The target was a bacterial STAS domain-containing protein, or possibly one domain of it.

Target sequence: MIERSADRLNVSGAMVMDNARVLLGEGCAQMTKGDVVFDLSAVAEADSSAVAVMLGWLRHAVRIGAKVSFSGVPAGVLSLAELYGITALLPQA

Starting nanobody binder, numbered sequentially rather than by an antibody scheme: QVQLQESGGGLVQPGGSLRLSCTASESIDDFFAMGWYRQISGKERELVARILLIIDKTDYSDSVKGRFTITRDNTKNTVYLQMNSLKRGDTAVYYCNALNLNGGGIEQIWGQGTQVTVSS

Backbone model:
Amino acid sequence: MIERSADRLNVSGAMVMDNARVLLGEGCAQMTKGDVVFDLSAVAEADSSAVAVMLGWLRHAVRIGAKVSFSGVPAGVLSLAELYGITALLPQA
Amino acid sequence: QVQLQESGGGLVQPGGSLRLSCTASESIDDFFAMGWYRQISGKERELVARILLIIDKTDYSDSVKGRFTITRDNTKNTVYLQMNSLKRGDTAVYYCNALNLNGGGIEQIWGQGTQVTVSS
């Protein structure tokens, strides 16, 4: 679930394969040009699809001229990003 | 399924140069990263150079900095590795690698590899 407050998109619940497409769509739909922060501190559960969703949000941001950053990213998700060598694509706010 | 085709490997003397090419079977405009890893005989595959394509940022291993240059040509779906001042220690199989998304997941794509041999 994604709720926007100003330039912050607050992500809650799970980020898993079953809901990855919905999360991708919700984040992209609420993203606006300019700076946007995805706050993941309320994410209770995440698998490898979380990194894929975050990369999908990055791709959309580049296309529309938005700048995304992330806060409260679960440690397991950061570890996966390091494994893929892509932490520079997921700048922390 | 994206495929990667490497070319440009071969035999070269120490101090010589080679240029590797890697061409994707589809557009790389939306790829997240492309680059090269190498496997020196008896060792694990290691990063050589990569471009984080979506943010246009390059990354090099310390062992090749100043000698190797990675560039891209999106119109040809290709990345290039210019290898100068080659040393015997650069002898390896060089593999192209790309990172993209497929079906909601992360997709890593590998080429079949091209041999680079530095010998006099």

Every structure and binding outcome here was predicted by computation, and none was measured.

## Design 1

Predicted affinity following the binder edits Arg50His, Leu101Val, Gly104Leu and Ile106Val was maintained relative to the incumbent, the best design so far and at this point the starting sequence. In CDR2, His50 merely rested against target Gly85, whereas arginine had hydrogen-bonded to the backbone of target Tyr84 and Gly85. In CDR3, the valines kept most of the old hydrophobic contacts, and Leu104 reached target Ala20 and Arg21. Gains may have offset losses, and no edit was kept.

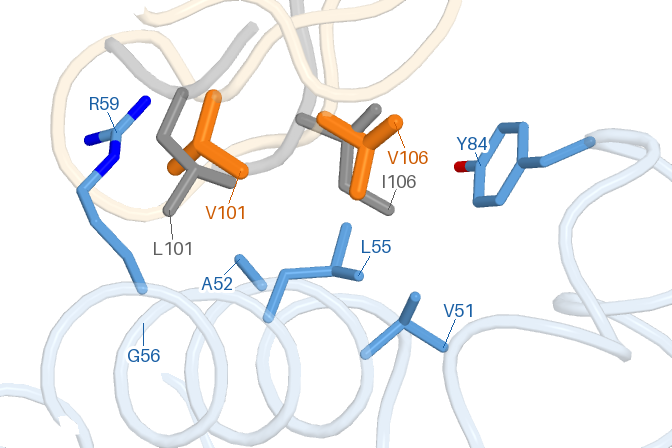
Ile106Val and Leu101Val near target Val51, Ala52, Leu55 and Tyr84, with old side chains gray, new ones orange and target residues blue. Here and below, any dashes link polar atoms that lie close in one sampled model; the text goes by what most predictions agree on, which may be fewer bonds.

## Design 2

Judged against the incumbent, Phe32Ser with Leu52Met conferred greatly diminished predicted binding. The Phe32 ring in CDR1 had lain against target Leu55, Arg59 and Leu89, which the small, polar serine only grazed. Met52 kept target Leu89 and added Ile86, while two polar links to target arginines disappeared elsewhere. Losing the ring was the likelier cause, though neither edit was isolated, and both were dropped.

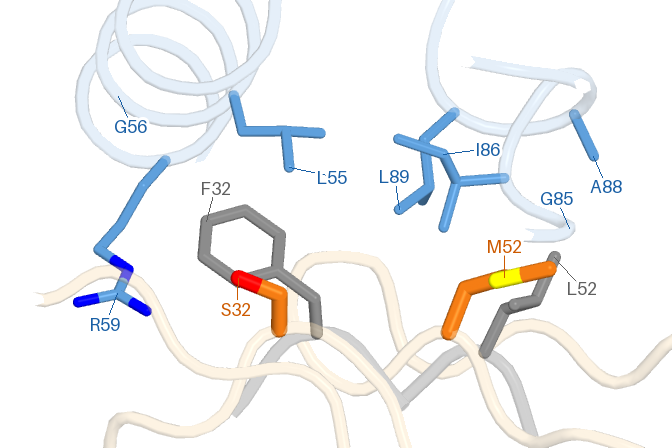
Phe32Ser and Leu52Met beside target Leu55, Arg59, Ile86 and Leu89.

## Design 3

With Ile54Leu, Ile55Leu, Leu99Tyr and Gly105Asn in place, modelled binding was far weaker than for the incumbent, which stayed. Binder Leu54 traded target Val62 and Leu89 for Leu58, while binder Leu55 still touched target Leu89. Tyr99 settled against target Tyr84 and Ile86 and hydrogen-bonded to the Tyr84 backbone, a bond that binder Arg50 lost. Asn105 found no lasting partner. These shifts did not readily explain so large a drop.

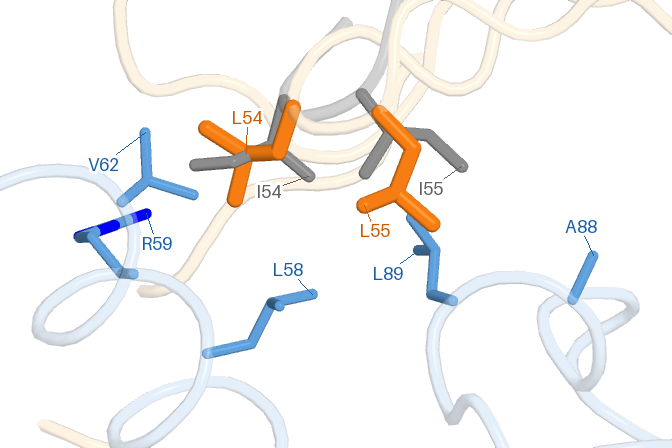
Ile54Leu and Ile55Leu near target Leu58, Arg59, Val62 and Leu89.

## Design 4

The variant with Ile55Arg, Leu101Gln, Gly103Asn and Gly105Asp was predicted to be severely impaired in binding and was discarded. It could not be placed reliably on the target, so its contacts were unknown. Polar or charged groups had replaced Ile55, which covered target Leu89, and Leu101, which covered target Ala52 and Leu55. Burying such groups is costly, and replacing two glycines may also have constrained CDR3.

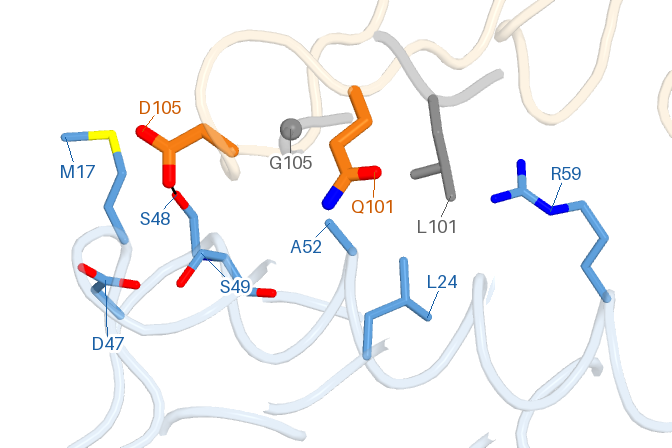
Leu101Gln and Gly105Asp with target Met17, Ser49, Ala52 and Arg59.

## Design 5

Computed affinity following Ile55Phe, Leu99Ile, Gly104His and Gly105Val held at the incumbent's level, and the edits were set aside. Phe55 spread from target Leu89 to Leu58 and Pro91, Ile99 met target Ile86, and His104 met target Ala20. Val105 remained peripheral. Binder Arg50 lost its hydrogen bond to target Tyr84, and binder Ile54 left target Leu89, so the added contacts came with losses.

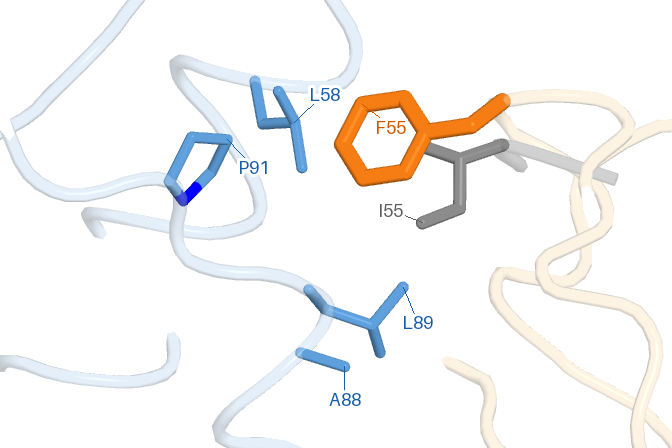
Ile55Phe beside target Leu58, Ala88, Leu89 and Pro91.

## Design 6

Against the incumbent, Leu101Asn alone conferred no appreciable change in predicted binding and was not kept. Leucine had touched target Ala52 and Leu55, whereas asparagine made no persistent contact. Elsewhere, the backbone of binder Phe31 gained a hydrogen bond to target Arg59, and binder Asp30 lost its salt bridge to target Arg63. The hydrophobic contact at position 101 therefore appeared dispensable.

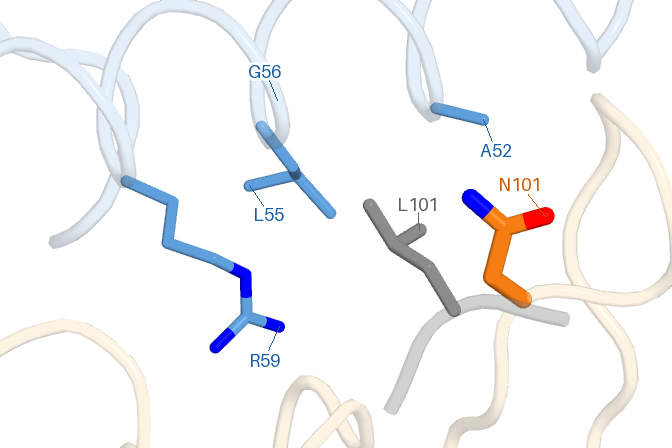
Leu101Asn near target Ala52, Leu55 and Arg59.

## Design 7

With Phe32Tyr in place, expected binding was about the same as for the incumbent, which remained. The ring still lay against target Leu55 and Arg59 but no longer reached Leu89, and the added hydroxyl formed no hydrogen bond to the target. Binder Asn100 lost its bond to target Arg59 as binder Phe31 gained one. Retaining an aromatic face probably made the exchange tolerable.

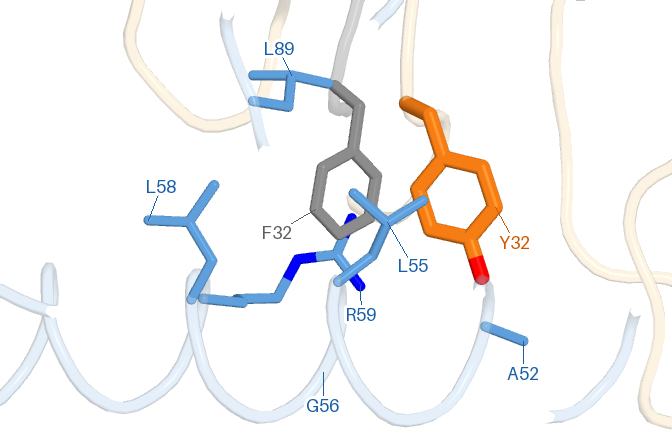
Phe32Tyr among target Leu55, Arg59 and Leu89.

## Design 8

In predicted binding, the Phe32His and Asn100Lys variant was heavily impaired, and it was dropped. No trustworthy pose emerged. Both original residues had engaged target Arg59, Phe32 through its ring and Asn100 through a hydrogen bond. Lysine could have been repelled by that arginine, and histidine offered less hydrophobic surface to target Leu55 and Leu89, but the two effects could not be separated.

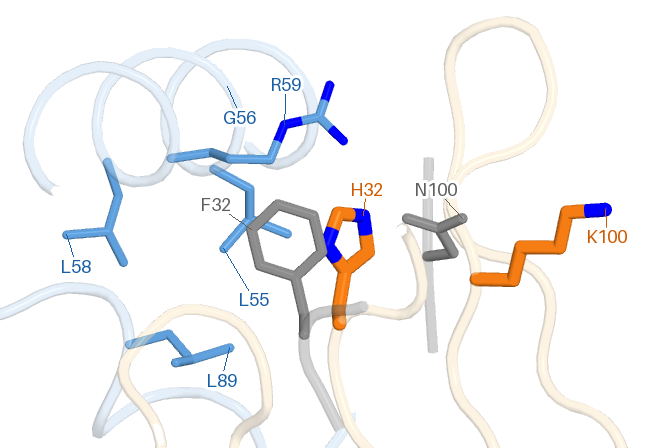
Phe32His and Asn100Lys with target Leu55, Arg59 and Leu89.

## Design 9

Modelled affinity following Ile55Trp, Leu99Phe, Gly104Thr and Ile106Phe decreased relative to the incumbent, so none was retained. Trp55 covered target Leu58, Leu89 and Pro91 and hydrogen-bonded to the Leu89 backbone. Phe99 met target Leu55, Ile86 and Leu89, Thr104 touched target Ala20, and Phe106 exchanged target Leu55 for Ser48. Meanwhile, binder Arg50 lost its bond to target Tyr84 and binder Ile54 left target Arg59. Three enlarged side chains may together have disturbed the fit despite their broader reach.

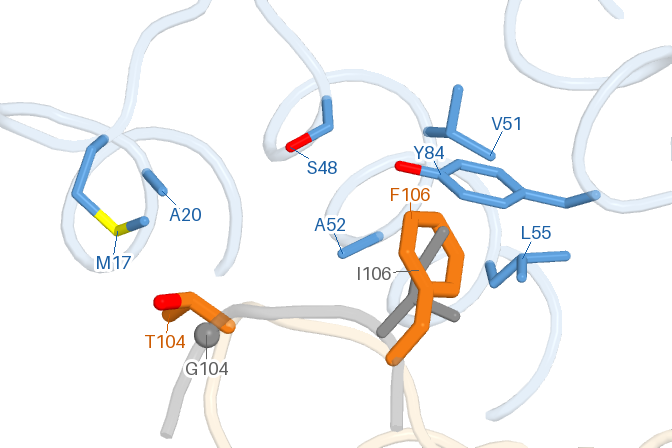
Ile106Phe and Gly104Thr near target Ala20, Ser48, Val51, Ala52 and Tyr84.

## Design 10

Judged against the incumbent, Ile54Leu, Leu99Phe, Asn100Ala and Gly105Leu conferred essentially no change in computed binding and were not adopted. Leu54 sat against target Leu58, Arg59 and Val62, Phe99 against target Leu55, Tyr84 and Ile86, and Leu105 against target Met17. Ala100 gave up the hydrogen bond to target Arg59, and binder Leu101 and Ile106 left target Leu55. The Asn100 bond thus seemed inessential, and a ring at position 99 was tolerable in this company.

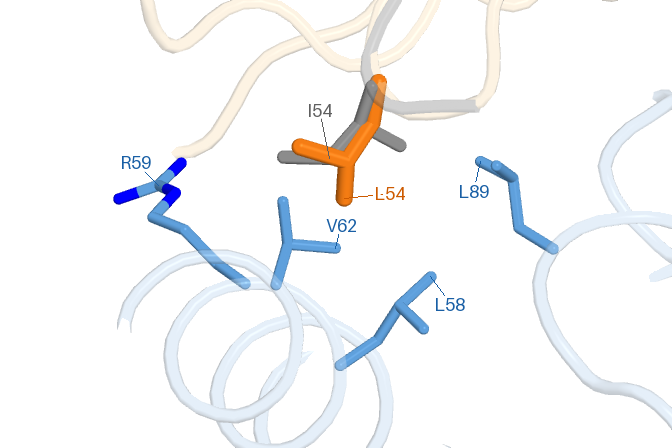
Ile54Leu beside target Leu58, Arg59, Val62 and Leu89.

## Design 11

With Ile54Arg and Gly105Asn in place, predicted binding was much weaker than for the incumbent, and both were rejected. The binder adopted a different pose, with Arg54 against target Glu26 and Asn105 making no sustained contact. Ile54 had occupied a largely hydrophobic site formed by target Arg59, Val62 and Leu89, where another positive charge would plausibly be unwelcome. Gly105Asn had also been in design 3, however, and may have contributed.

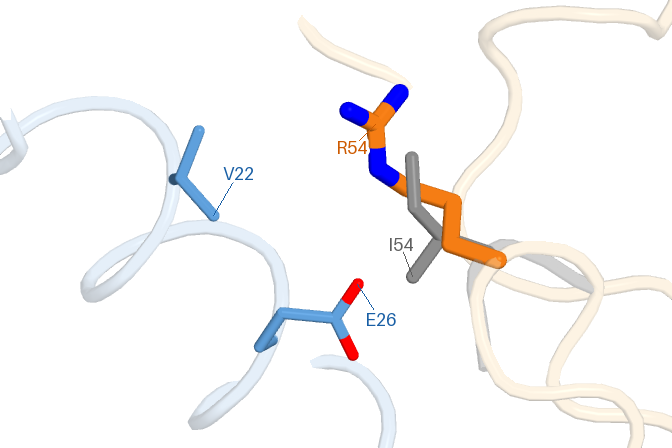
Ile54Arg with target Val22 and Glu26, the old binder laid onto the new pose.

## Design 12

The variant carrying Phe32Tyr, Thr58Ile, Gly104Phe and Ile106Leu was predicted to be improved in binding, and it became the incumbent with all four edits. Where glycine had only skimmed the surface, Phe104 nestled among target Met17, Ala20, Arg21, Leu24, Ala52 and Val53, a mostly nonpolar patch well suited to a ring. Tyr32 kept phenylalanine's contacts and this time hydrogen-bonded to target Arg59. Leu106 held target Val51 and Tyr84 but released Ala52 and Leu55, and binder Ile58 stayed off the interface. Phe104 looked the likeliest contributor, although this design alone could not establish that.

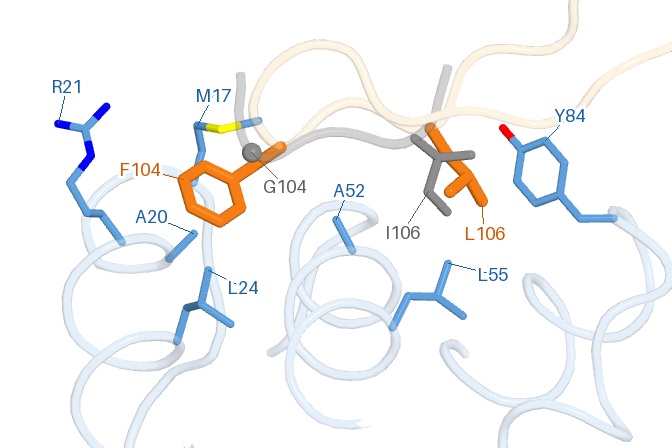
Gly104Phe and Ile106Leu with target Met17, Ala20, Arg21, Leu24, Ala52 and Tyr84.

## Design 13

Predicted affinity following Phe104Val decreased relative to the new incumbent, so phenylalanine stayed. Valine touched target Ala20 and Arg21 but fell short of Met17, Leu24, Ala52 and Val53. Binder Leu99 and Gln108 also slipped off target Tyr84, and a restored salt bridge from binder Asp30 to target Arg63 did not compensate. This single edit showed that Phe104 mattered to the prediction, probably because it filled the patch.

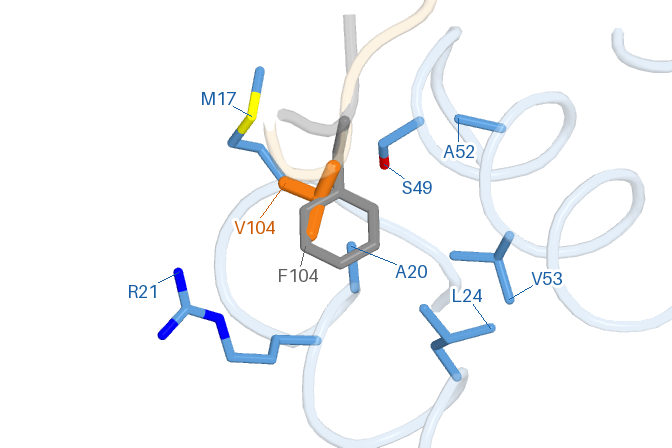
Phe104Val against target Met17, Ala20, Arg21, Leu24, Ala52 and Val53.

## Design 14

Measured against the incumbent's prediction, Ile54Leu conferred improved modelled binding and was carried forward. Both isomers touched target Leu58, Arg59 and Val62, and the only other change was a lost contact between binder Asp30 and target Arg59, so the contacts did not explain the gain. Leucine branches farther from the backbone and may have fitted more comfortably. Any such benefit had been masked or absent in designs 3 and 10.

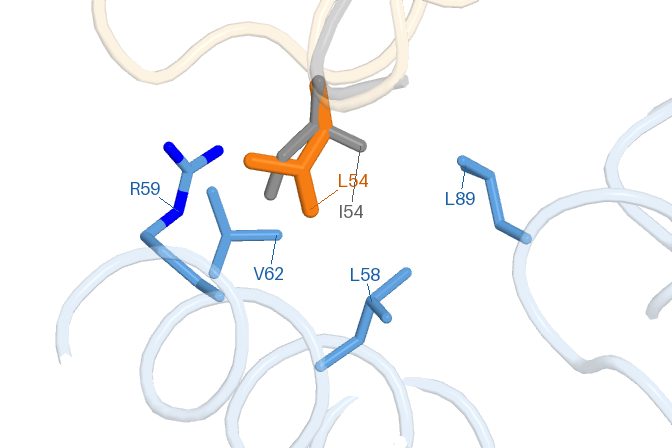
Ile54Leu among target Leu58, Arg59 and Val62.

## Design 15

With Tyr32Asp and Phe104Tyr in place, computed binding was far weaker than for the incumbent, which stood. Asp32 formed a salt bridge with target Arg59 and still touched Leu55, but lost Leu89. Tyr104 hydrogen-bonded to target Arg21 and left the rest of the patch that phenylalanine had filled, perhaps because its hydroxyl resisted burial. At both positions, a polar interaction appeared to be a poor trade for hydrophobic coverage, though neither edit was tested alone.

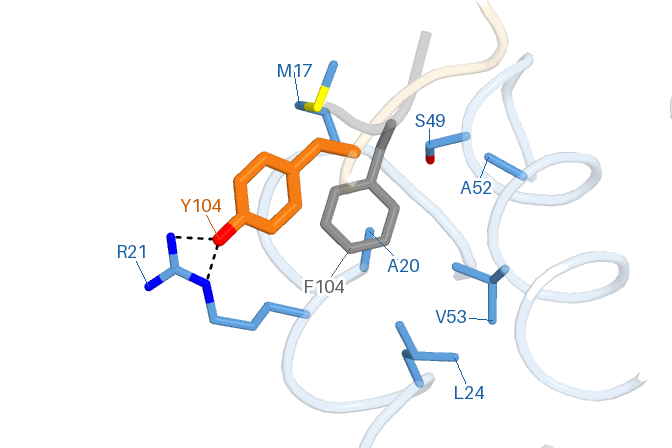
Phe104Tyr near target Met17, Ala20, Arg21, Leu24 and Val53.

## Design 16

The Tyr32Asp and Leu99Trp variant was sharply impaired in predicted binding and was discarded. Its placement was too uncertain for contacts to be read. Aspartate again removed the ring from target Leu55, Arg59 and Leu89, while tryptophan may have been too bulky where Leu99 had met target Tyr84 and Ile86. Sharing Tyr32Asp with design 15 made that edit the stronger suspect.

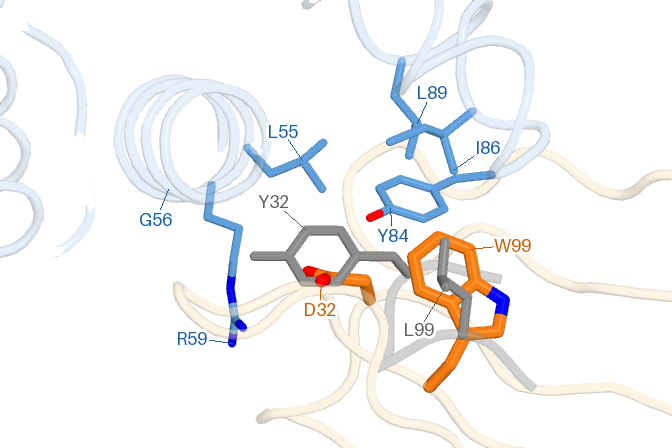
Tyr32Asp and Leu99Trp with target Leu55, Arg59, Tyr84, Ile86 and Leu89.

## Design 17

Expected affinity following Leu101Val and Gly105Lys increased over the incumbent, and both edits were kept. Val101 preserved the contact with target Ala52. Lys105 reached target Met17, presumably through its aliphatic stem, where glycine had made no stable contact. Binder Tyr32 also gained a hydrogen bond to the backbone of target Leu55, and binder Leu106 regained target Ala52. These changes suggested a slightly closer fit that could not be credited to either edit alone.

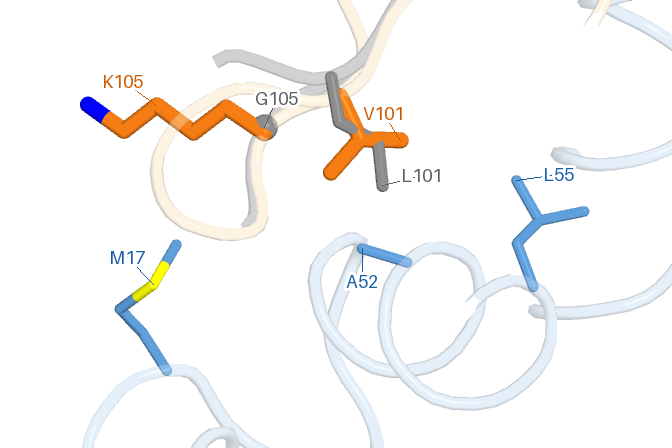
Leu101Val and Gly105Lys near target Met17, Ala52 and Leu55.

## The best design

Design 17 was the best overall, with a confidently modelled interface and far stronger predicted binding than the start. It carried Phe32Tyr, Ile54Leu, Thr58Ile, Leu101Val, Gly104Phe, Gly105Lys and Ile106Leu.

Final binder sequence: QVQLQESGGGLVQPGGSLRLSCTASESIDDFYAMGWYRQISGKERELVARILLLIDKIDYSDSVKGRFTITRDNTKNTVYLQMNSLKRGDTAVYYCNALNVNGFKLEQIWGQGTQVTVSS

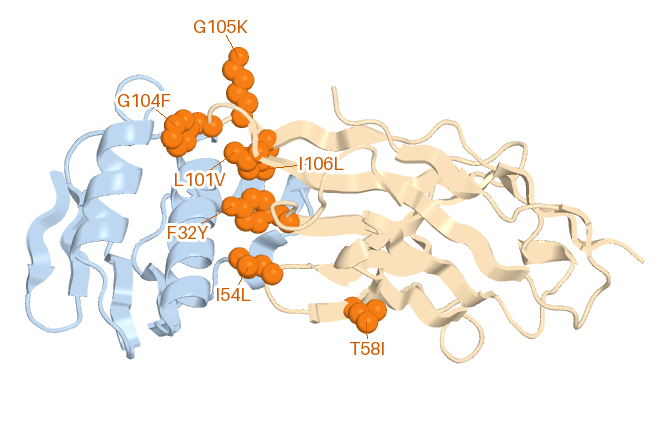
The whole final complex, with the target pale blue, the binder pale orange and side chains that differ from the start as orange spheres.

## What this target wants

The predictions favored hydrophobic coverage of the target's helices, with hydrogen bonds around it. Single edits supported two binder choices: phenylalanine over valine at 104, in the target patch around Met17, Ala20 and Leu24, and leucine over isoleucine at 54, against target Leu58, Arg59 and Val62. Position 32 appeared to need phenylalanine or tyrosine over target Leu55, Arg59 and Leu89.

In the best model, aliphatic side chains at binder positions 52, 55, 99 and 106 covered target Val51, Ala52, Tyr84, Ile86, Ala88 and Leu89. The backbone of binder residues 29 to 31 and the Asp30 side chain held target Arg59, while binder Arg50 bonded to the backbone of target Tyr84 and Gly85. Binder position 101 was permissive, and 105 accepted valine, leucine or lysine.

The predictions disfavored designs with serine, histidine or aspartate at binder position 32, arginine at 54 or 55, tyrosine or tryptophan at 99, lysine at 100, tyrosine at 104, or asparagine or aspartate at 105. All of these came in combinations, so each remained a suspect rather than an established cause. Overall, the models favored filling the target's nonpolar patches closely, while adding several bulky rings at once or trading a buried ring for a polar bond was best avoided.